A binder for the delta subunit of ATP synthase from Alphaproteobacteria faced a problem of mixed chemistry. The largely helical site combined aromatic and aliphatic side chains, which favor burial, with lysines and arginines, which are costly to remove from water without a polar partner. All the effects described here were evaluated at the interfaces of computed structures, and neither structures nor outcomes were measured.

Target sequence: MEEKIQVSSEVSRRYAKALFAIVKESSLEQKITKEIKELLKVFGENKEFNKLFNSPVLSSKNQIKLIDNLFSYRDSKLKKIKVSKNIFFYFKVLASNGKLKILIDSLYNFNNMIKLMQQEINVNVISAIPINETVMENINSILKGKTKKKINLSTVVDRSIIGGIILQTGSNLIDASLRSKILKINNVIKGAN

Starting binder, a 63-residue minibinder with two helices: MRRRSSSSRRRRLRRRRRRLRRRLYRIFLEENGGDGELTPAEERVLEILLEAVMEDEEEELED

Computed backbone of the complex, before any changes:
Amino acid sequence: MEEKIQVSSEVSRRYAKALFAIVKESSLEQKITKEIKELLKVFGENKEFNKLFNSPVLSSKNQIKLIDNLFSYRDSKLKKIKVSKNIFFYFKVLASNGKLKILIDSLYNFNNMIKLMQQEINVNVISAIPINETVMENINSILKGKTKKKINLSTVVDRSIIGGIILQTGSNLIDASLRSKILKINNVIKGAN
Amino acid sequence: MRRRSSSSRRRRLRRRRRRLRRRLYRIFLEENGGDGELTPAEERVLEILLEAVMEDEEEELED
Repeated sequence: MEEKIQVSSEVSRRYAKALFAIVKESSLEQKITKEIKELLKVFGENKEFNKLFNSPVLSSKNQIKLIDNLFSYRDSKLKKIKVSKNIFFYFKVLASNGKLKILIDSLYNFNNMIKLMQQEINVNVISAIPINETVMENINSILKGKTKKKINLSTVVDRSIIGGIILQTGSNLIDASLRSKILKINNVIKGAN
Repeated sequence: MRRRSSSSRRRRLRRRRRRLRRRLYRIFLEENGGDGELTPAEERVLEILLEAVMEDEEEELED
């Protein structure tokens, strides 16, 4: 189940910003971005990671042990997921501060920061009925005017919503300025997600 | 609105920063085999992550 309307915690965004800065300063953007996408695929295909990272009984020491058991940045004779050194250290810092519960969300936030840096924003438009081109142009214009970036719109018809439209960017991140414009477009749609 | 002496608050944050930095430094050294010093690139990564930890902890203290 996706958490479409969940507000990413400020903690998750804070750590994702740090990872983003590390990537930008090290010139390893393409390599680390690819690794993070692969990690998120593994986490999505294997719900055990969510259970492990969100366990309420994990102490910081046990969180560190969990990272050491699951990941490595060196070739290992054990069955571990190999990640770059910077990603491994990032996970260890999260564990040492008791923050494994935001690990997966922070990687989603990182991905969205990368997309924003590339000056393109993907927006999924969900509506009860097909949206004509005029409405699409209005949505594009409003979002482009606020963000000053290229907007890639895609549409999905979901007849289960009562009416209006739902704008969704990325999996679980909405820029505060973009959120204001989305709410204005959406008008009064409640509880859809 | 809670107010604290800025001089006292800065001292506590500096002590906490040093303690946190030492902890993170040790964690990174253990991954390198426990010996030597961090490279300049590793120290840069440590400093960036330390700032995030400090901001996180500062918010908790305000609450």

Every change was made in the binder. Each mutant was built on and compared with the reference, the best design up to that point.

## Mutant 1

F28I/E42D had essentially no predicted effect. In the first helix, isoleucine replaced phenylalanine against target F89, and in the second, the shorter aspartate kept the salt bridge to target K85. Both interactions survived in similar form, and the starting design remained the reference.

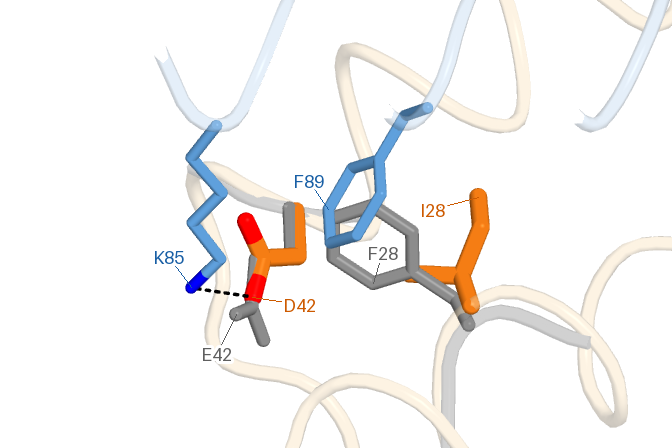
E42D and F28I beside target K85 and F89, with old side chains in gray, new ones in orange and target residues in blue. Here and below, any dashes link polar atoms that lie close in one sampled model; some don't hold up in repeat predictions, and the text doesn't count them.

## Mutant 2

The predicted effect of E31R/L49I was strongly negative. E31 had formed a salt bridge with target K92, while L49 had nestled among target I22, Y90 and V93. Arginine could have been repelled by K92, or the β-branched isoleucine could have fitted poorly, but the mutant could not be placed reliably enough to tell.

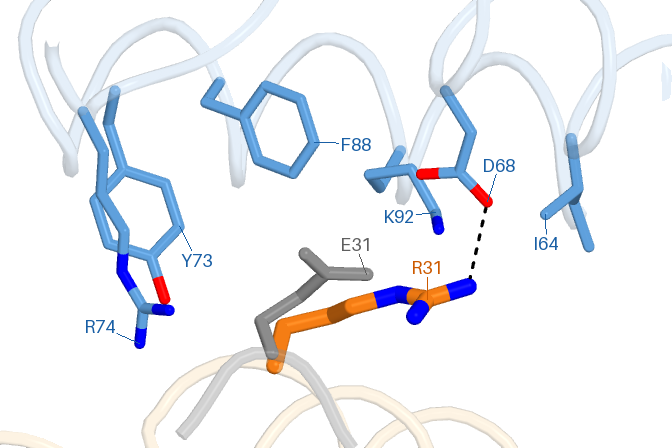
E31R with target D68, Y73, R74, F88 and K92.

## Mutant 3

F28Y/R44F/A52V/E59Q also had a large negative predicted effect. Y28 kept the contact with target F89 and added K85, and V52 spread from target Y15 to R14 and A18. However, binder position 44 lost its salt bridge to target E25, and positions 55 and 59 lost theirs to target R14. Lost charge pairing or crowding at 52 may have outweighed the added contact.

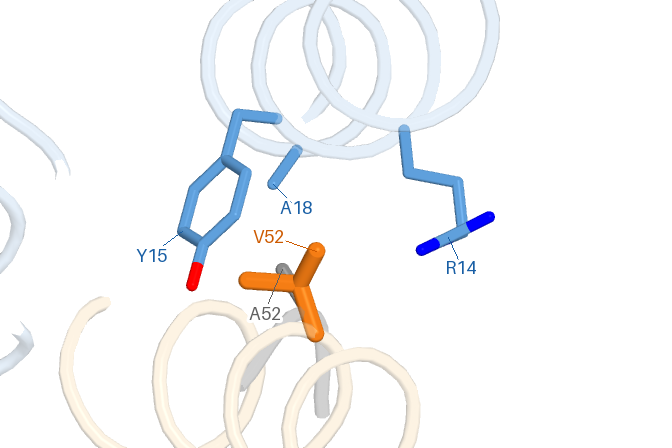
A52V beside target R14, Y15 and A18.

## Mutant 4

For F28M/L46I/L49K/E60P, the predicted effect was sharply negative, and no dependable binding geometry emerged. L49K put a charge where leucine had met a hydrophobic patch, a likely penalty. E60P removed the acid paired with target K99 and could have disturbed the helix end, so no single change could be blamed.

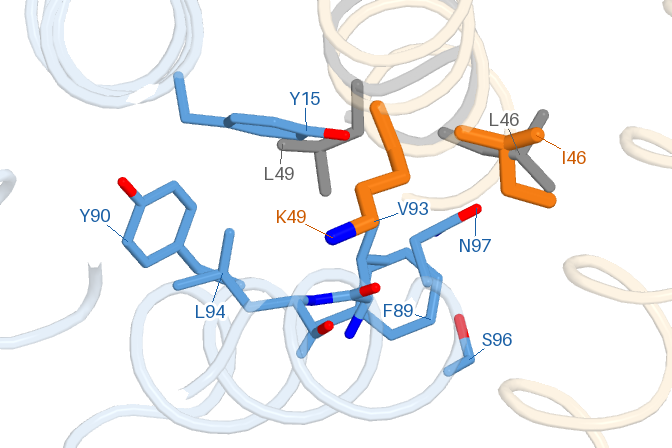
L49K and L46I, with the mutant overlaid on the earlier design's pose, near target Y15, F89, Y90 and V93.

## Mutant 5

E42D/E59A had a positive predicted effect and became the reference. D42 preserved the salt bridge to target K85. E59 had paired with target R14 but also lay near target E10, whereas alanine only grazed R14. Relief of repulsion between the two glutamates was a plausible explanation, although neither change was tested alone.

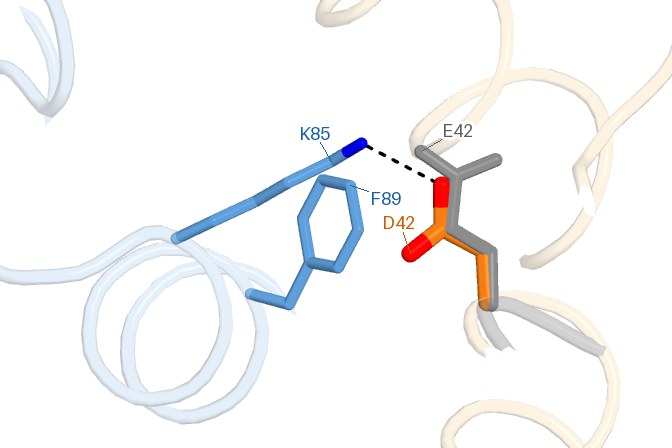
E42D with target K85 and F89.

## Mutant 6

With F28M/A52W, the predicted effect was heavily negative. F28 had touched target F89 and V93, and A52 had rested against target Y15. The mutant's placement was too uncertain to read new contacts, but a bulky indole in an alanine's space suggested steric exclusion.

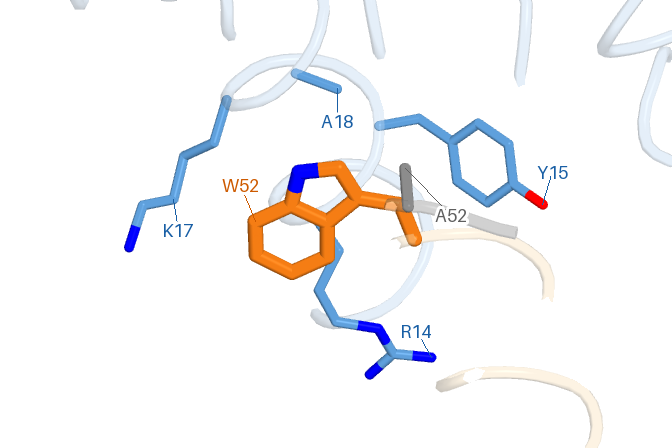
A52W near target R14, Y15, K17 and A18.

## Mutant 7

E31T/V53I/E57D/E60L was predicted to be roughly neutral. T31 exchanged the salt bridge to target K92 for a hydrogen bond and ended the like-charge approach to target D68, while I53 additionally reached target V93. Against this, L60 gave up the bridge to target K99, and binder D56 lost contact with target Y15. Gains and losses may have cancelled, and the reference stood.

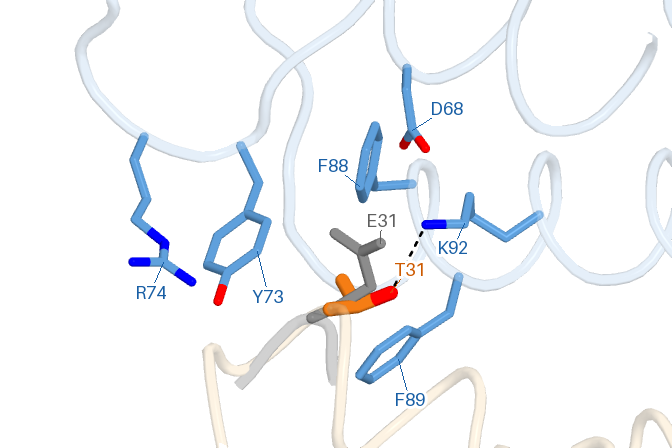
E31T among target D68, Y73, R74, F88, F89 and K92.

## Mutant 8

Replacing two acids with amides, D42N/D56N, had a negative predicted effect. N42 no longer formed a salt bridge with target K85. D56 had bridged target R14 and K99 and hydrogen-bonded to Y15, but N56 managed only a hydrogen bond to R14 and contact with target V11. Because the shapes changed little, the result implicated charge at one or both positions.

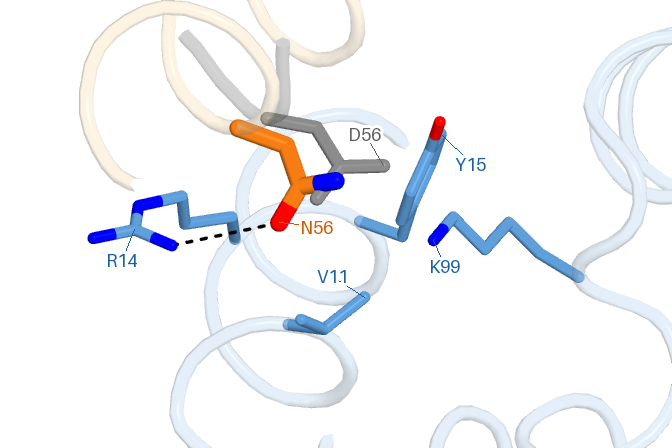
D56N with target V11, R14, Y15 and K99.

## Mutant 9

The predicted effect of R4P/E31I was positive, making this the new reference. I31 lay against target Y73, F88, F89 and K92. It sacrificed the salt bridge to K92 and backbone hydrogen bonds to target Y73 and R74, but removed an acid from beside target D68. A nonpolar side chain probably suited these aromatic surroundings better. Position 4, in a loop, made no lasting contact before or after, though an indirect contribution remained possible.

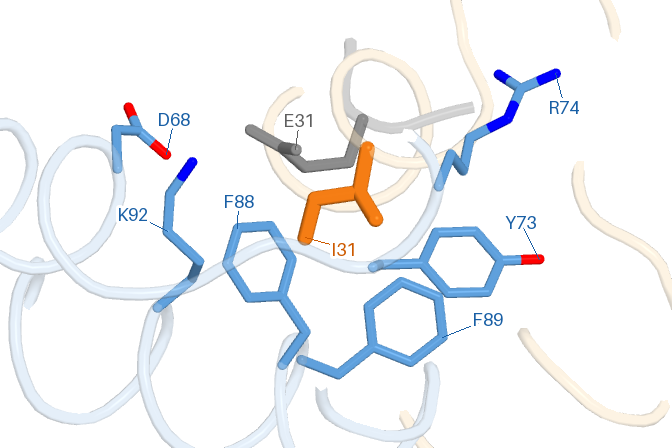
E31I among target D68, Y73, R74, F88, F89 and K92.

## Mutant 10

S7P/F28M/E55D/E57I gave a positive predicted effect and was carried forward. M28 retained target F89 but lost V93. Nearby, binder I27 and L46 gained contact with F89 as D42 lost it, and I31 reached target K85. D55 only skimmed target R14, while P7 and I57 had no steady partners. Flexible methionine may have let its neighbors settle around F89, though its role was not isolated. Its presence here also suggested that the accompanying changes had driven the losses in mutants 4 and 6.

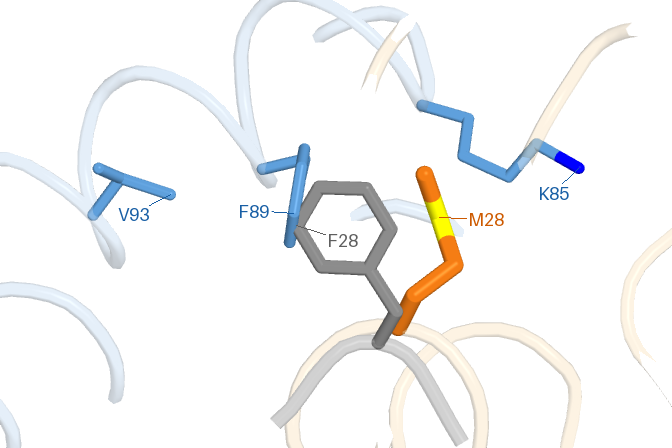
F28M beside target K85, F89 and V93.

## Mutant 11

M28Q/A52L was negative in its predicted effect. The polar Q28 still met target F89, and L52 extended from target Y15 to R14 and A18. Yet binder L46 lost F89, V53 lost Y15, and D56 lost its bridge to target K99. Leucine may have wedged the second helix away, consistent with the setbacks that accompanied valine and tryptophan at 52.

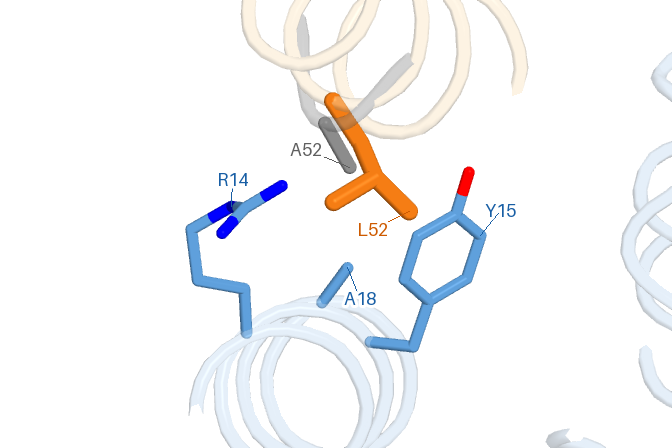
A52L against target R14, Y15 and A18.

## Mutant 12

R23M/L29R made little predicted difference. Methionine rested against target S96, which arginine had only brushed, and position 29 stayed clear of the target. The extra contact with a small polar residue apparently offered little, and the reference was kept.

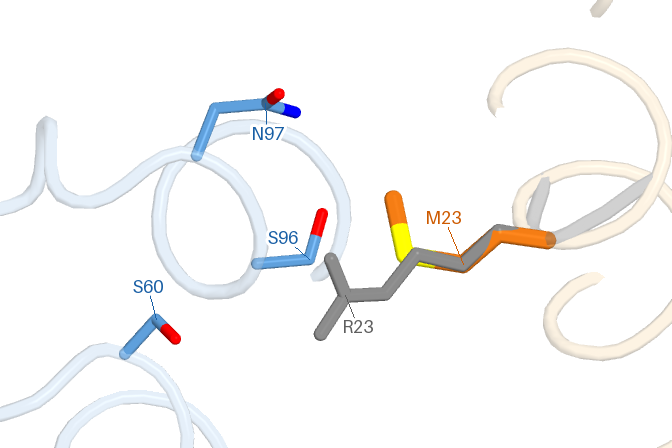
R23M near target S60, S96 and N97.

## Mutant 13

The predicted effect of R19A/D63N was negligible. Neither position engaged the target steadily before or after, which probably explained why both charges were dispensable.

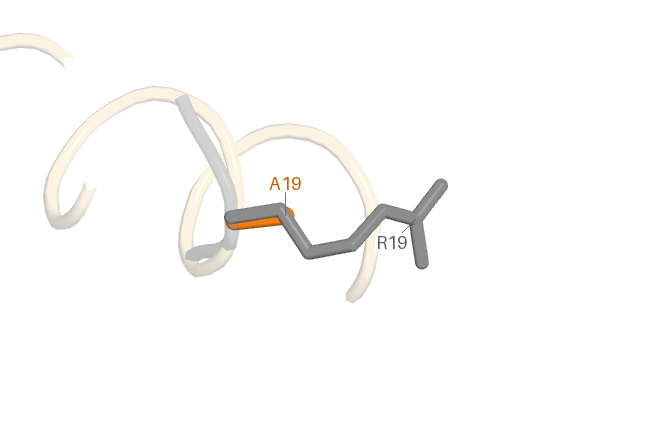
R19A, with no target residue close enough to be drawn.

## Mutant 14

L29R/L46V left the prediction about where it was. Valine preserved leucine's contact with target F89, R29 again found no partner, and binder D55 moved against target R14. A smaller aliphatic residue seemed sufficient at 46.

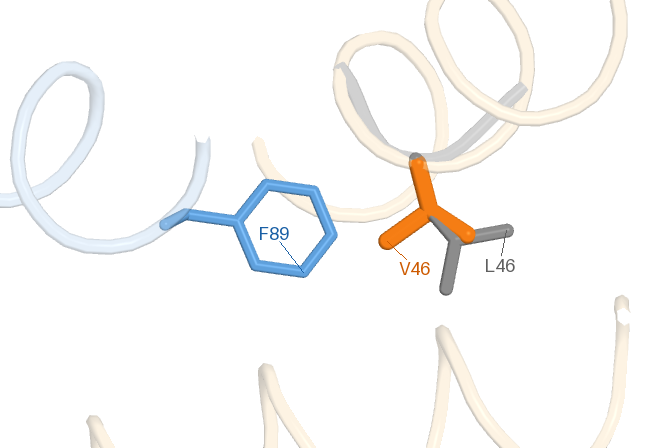
L46V beside target F89.

## Mutant 15

Combining R23M/L46V produced no appreciable predicted effect. M23 lay against target S96 and V46 against F89, as in the earlier pairings, with no sign that they reinforced each other.

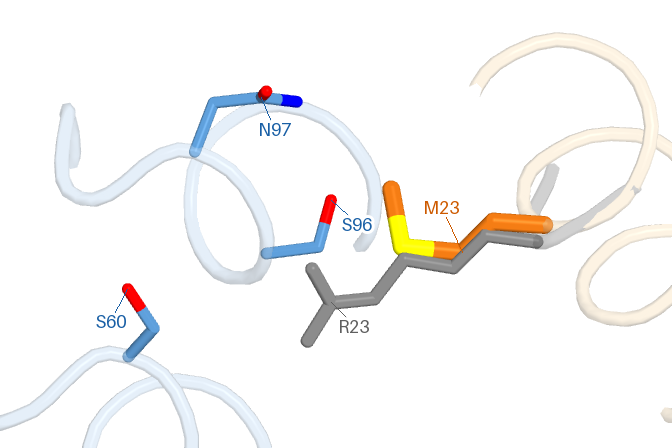
R23M with target S60, S96 and N97.

## Mutant 16

For R23M/L24M/L46V/L61M, the predicted effect was close to neutral. M23 and V46 behaved as before, M61 stayed off the interface, and M24 added target F89 to leucine's contact with V93. Meanwhile binder L49, A52 and V53 lost target I22, Y15 and N97, respectively. Contact appeared to have been redistributed between the helices without net gain.

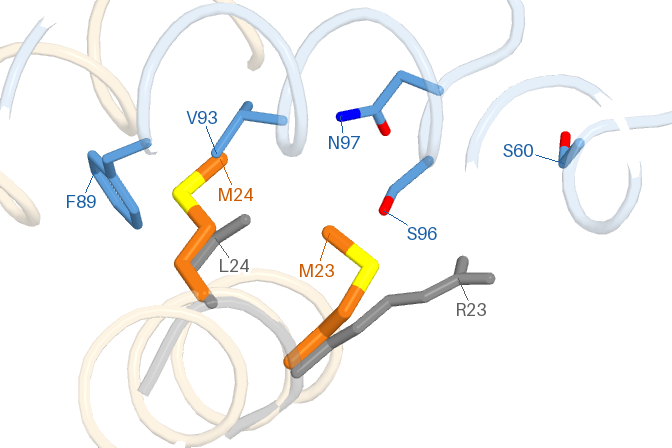
L24M and R23M near target S60, F89, V93, S96 and N97.

## Mutant 17

S6T/L46V had little or no predicted effect. Loop position 6 remained unengaged, V46 kept target F89, and binder R23 gained a hydrogen bond to target S96. None of this displaced the reference.

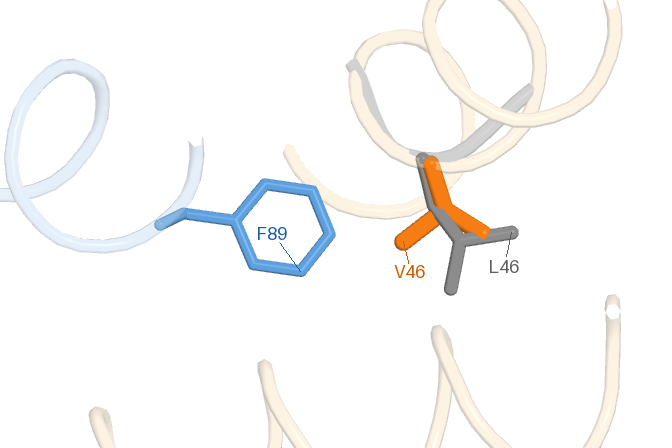
L46V next to target F89.

## What the predictions favored

Mutant 10 was the best design overall, with a confidently modelled interface and a large predicted improvement over the start. It carried R4P/S7P/F28M/E31I/E42D/E55D/E57I/E59A.

Final sequence: MRRPSSPSRRRRLRRRRRRLRRRLYRIMLEINGGDGELTPADERVLEILLEAVMDDIEAELED

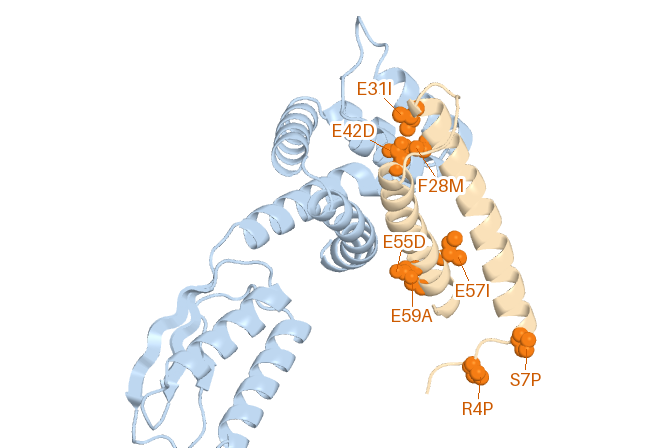
The final complex, with the target in pale blue, the binder in pale orange and side chains that differ from the start as orange spheres.

The predictions favored a nonpolar center flanked by complementary charges. Binder I27, M28, I31, V45, L46 and L49 gathered around target F89, with I31 also covering Y73 and F88. L24 met target V93, I48 covered target A18, A21 and I22, and A52 and V53 lay against target Y15. Positions 24, 28 and 46 tolerated some hydrophobic alternatives, while 49 was best left as leucine and 52 as alanine.

At the edges, the favored designs kept an acid at 42 for target K85, aspartate at 56 for target R14 and K99, and arginine at 44 for target E25. The bridge from binder E60 to K99 seemed less essential. Although changes were always tested in combination, the predictions argued against bulk at 52, positive charge at 31 or 49, neutralizing 42 and 56 together, and acids at 31 and 59, where they approached target D68 and E10.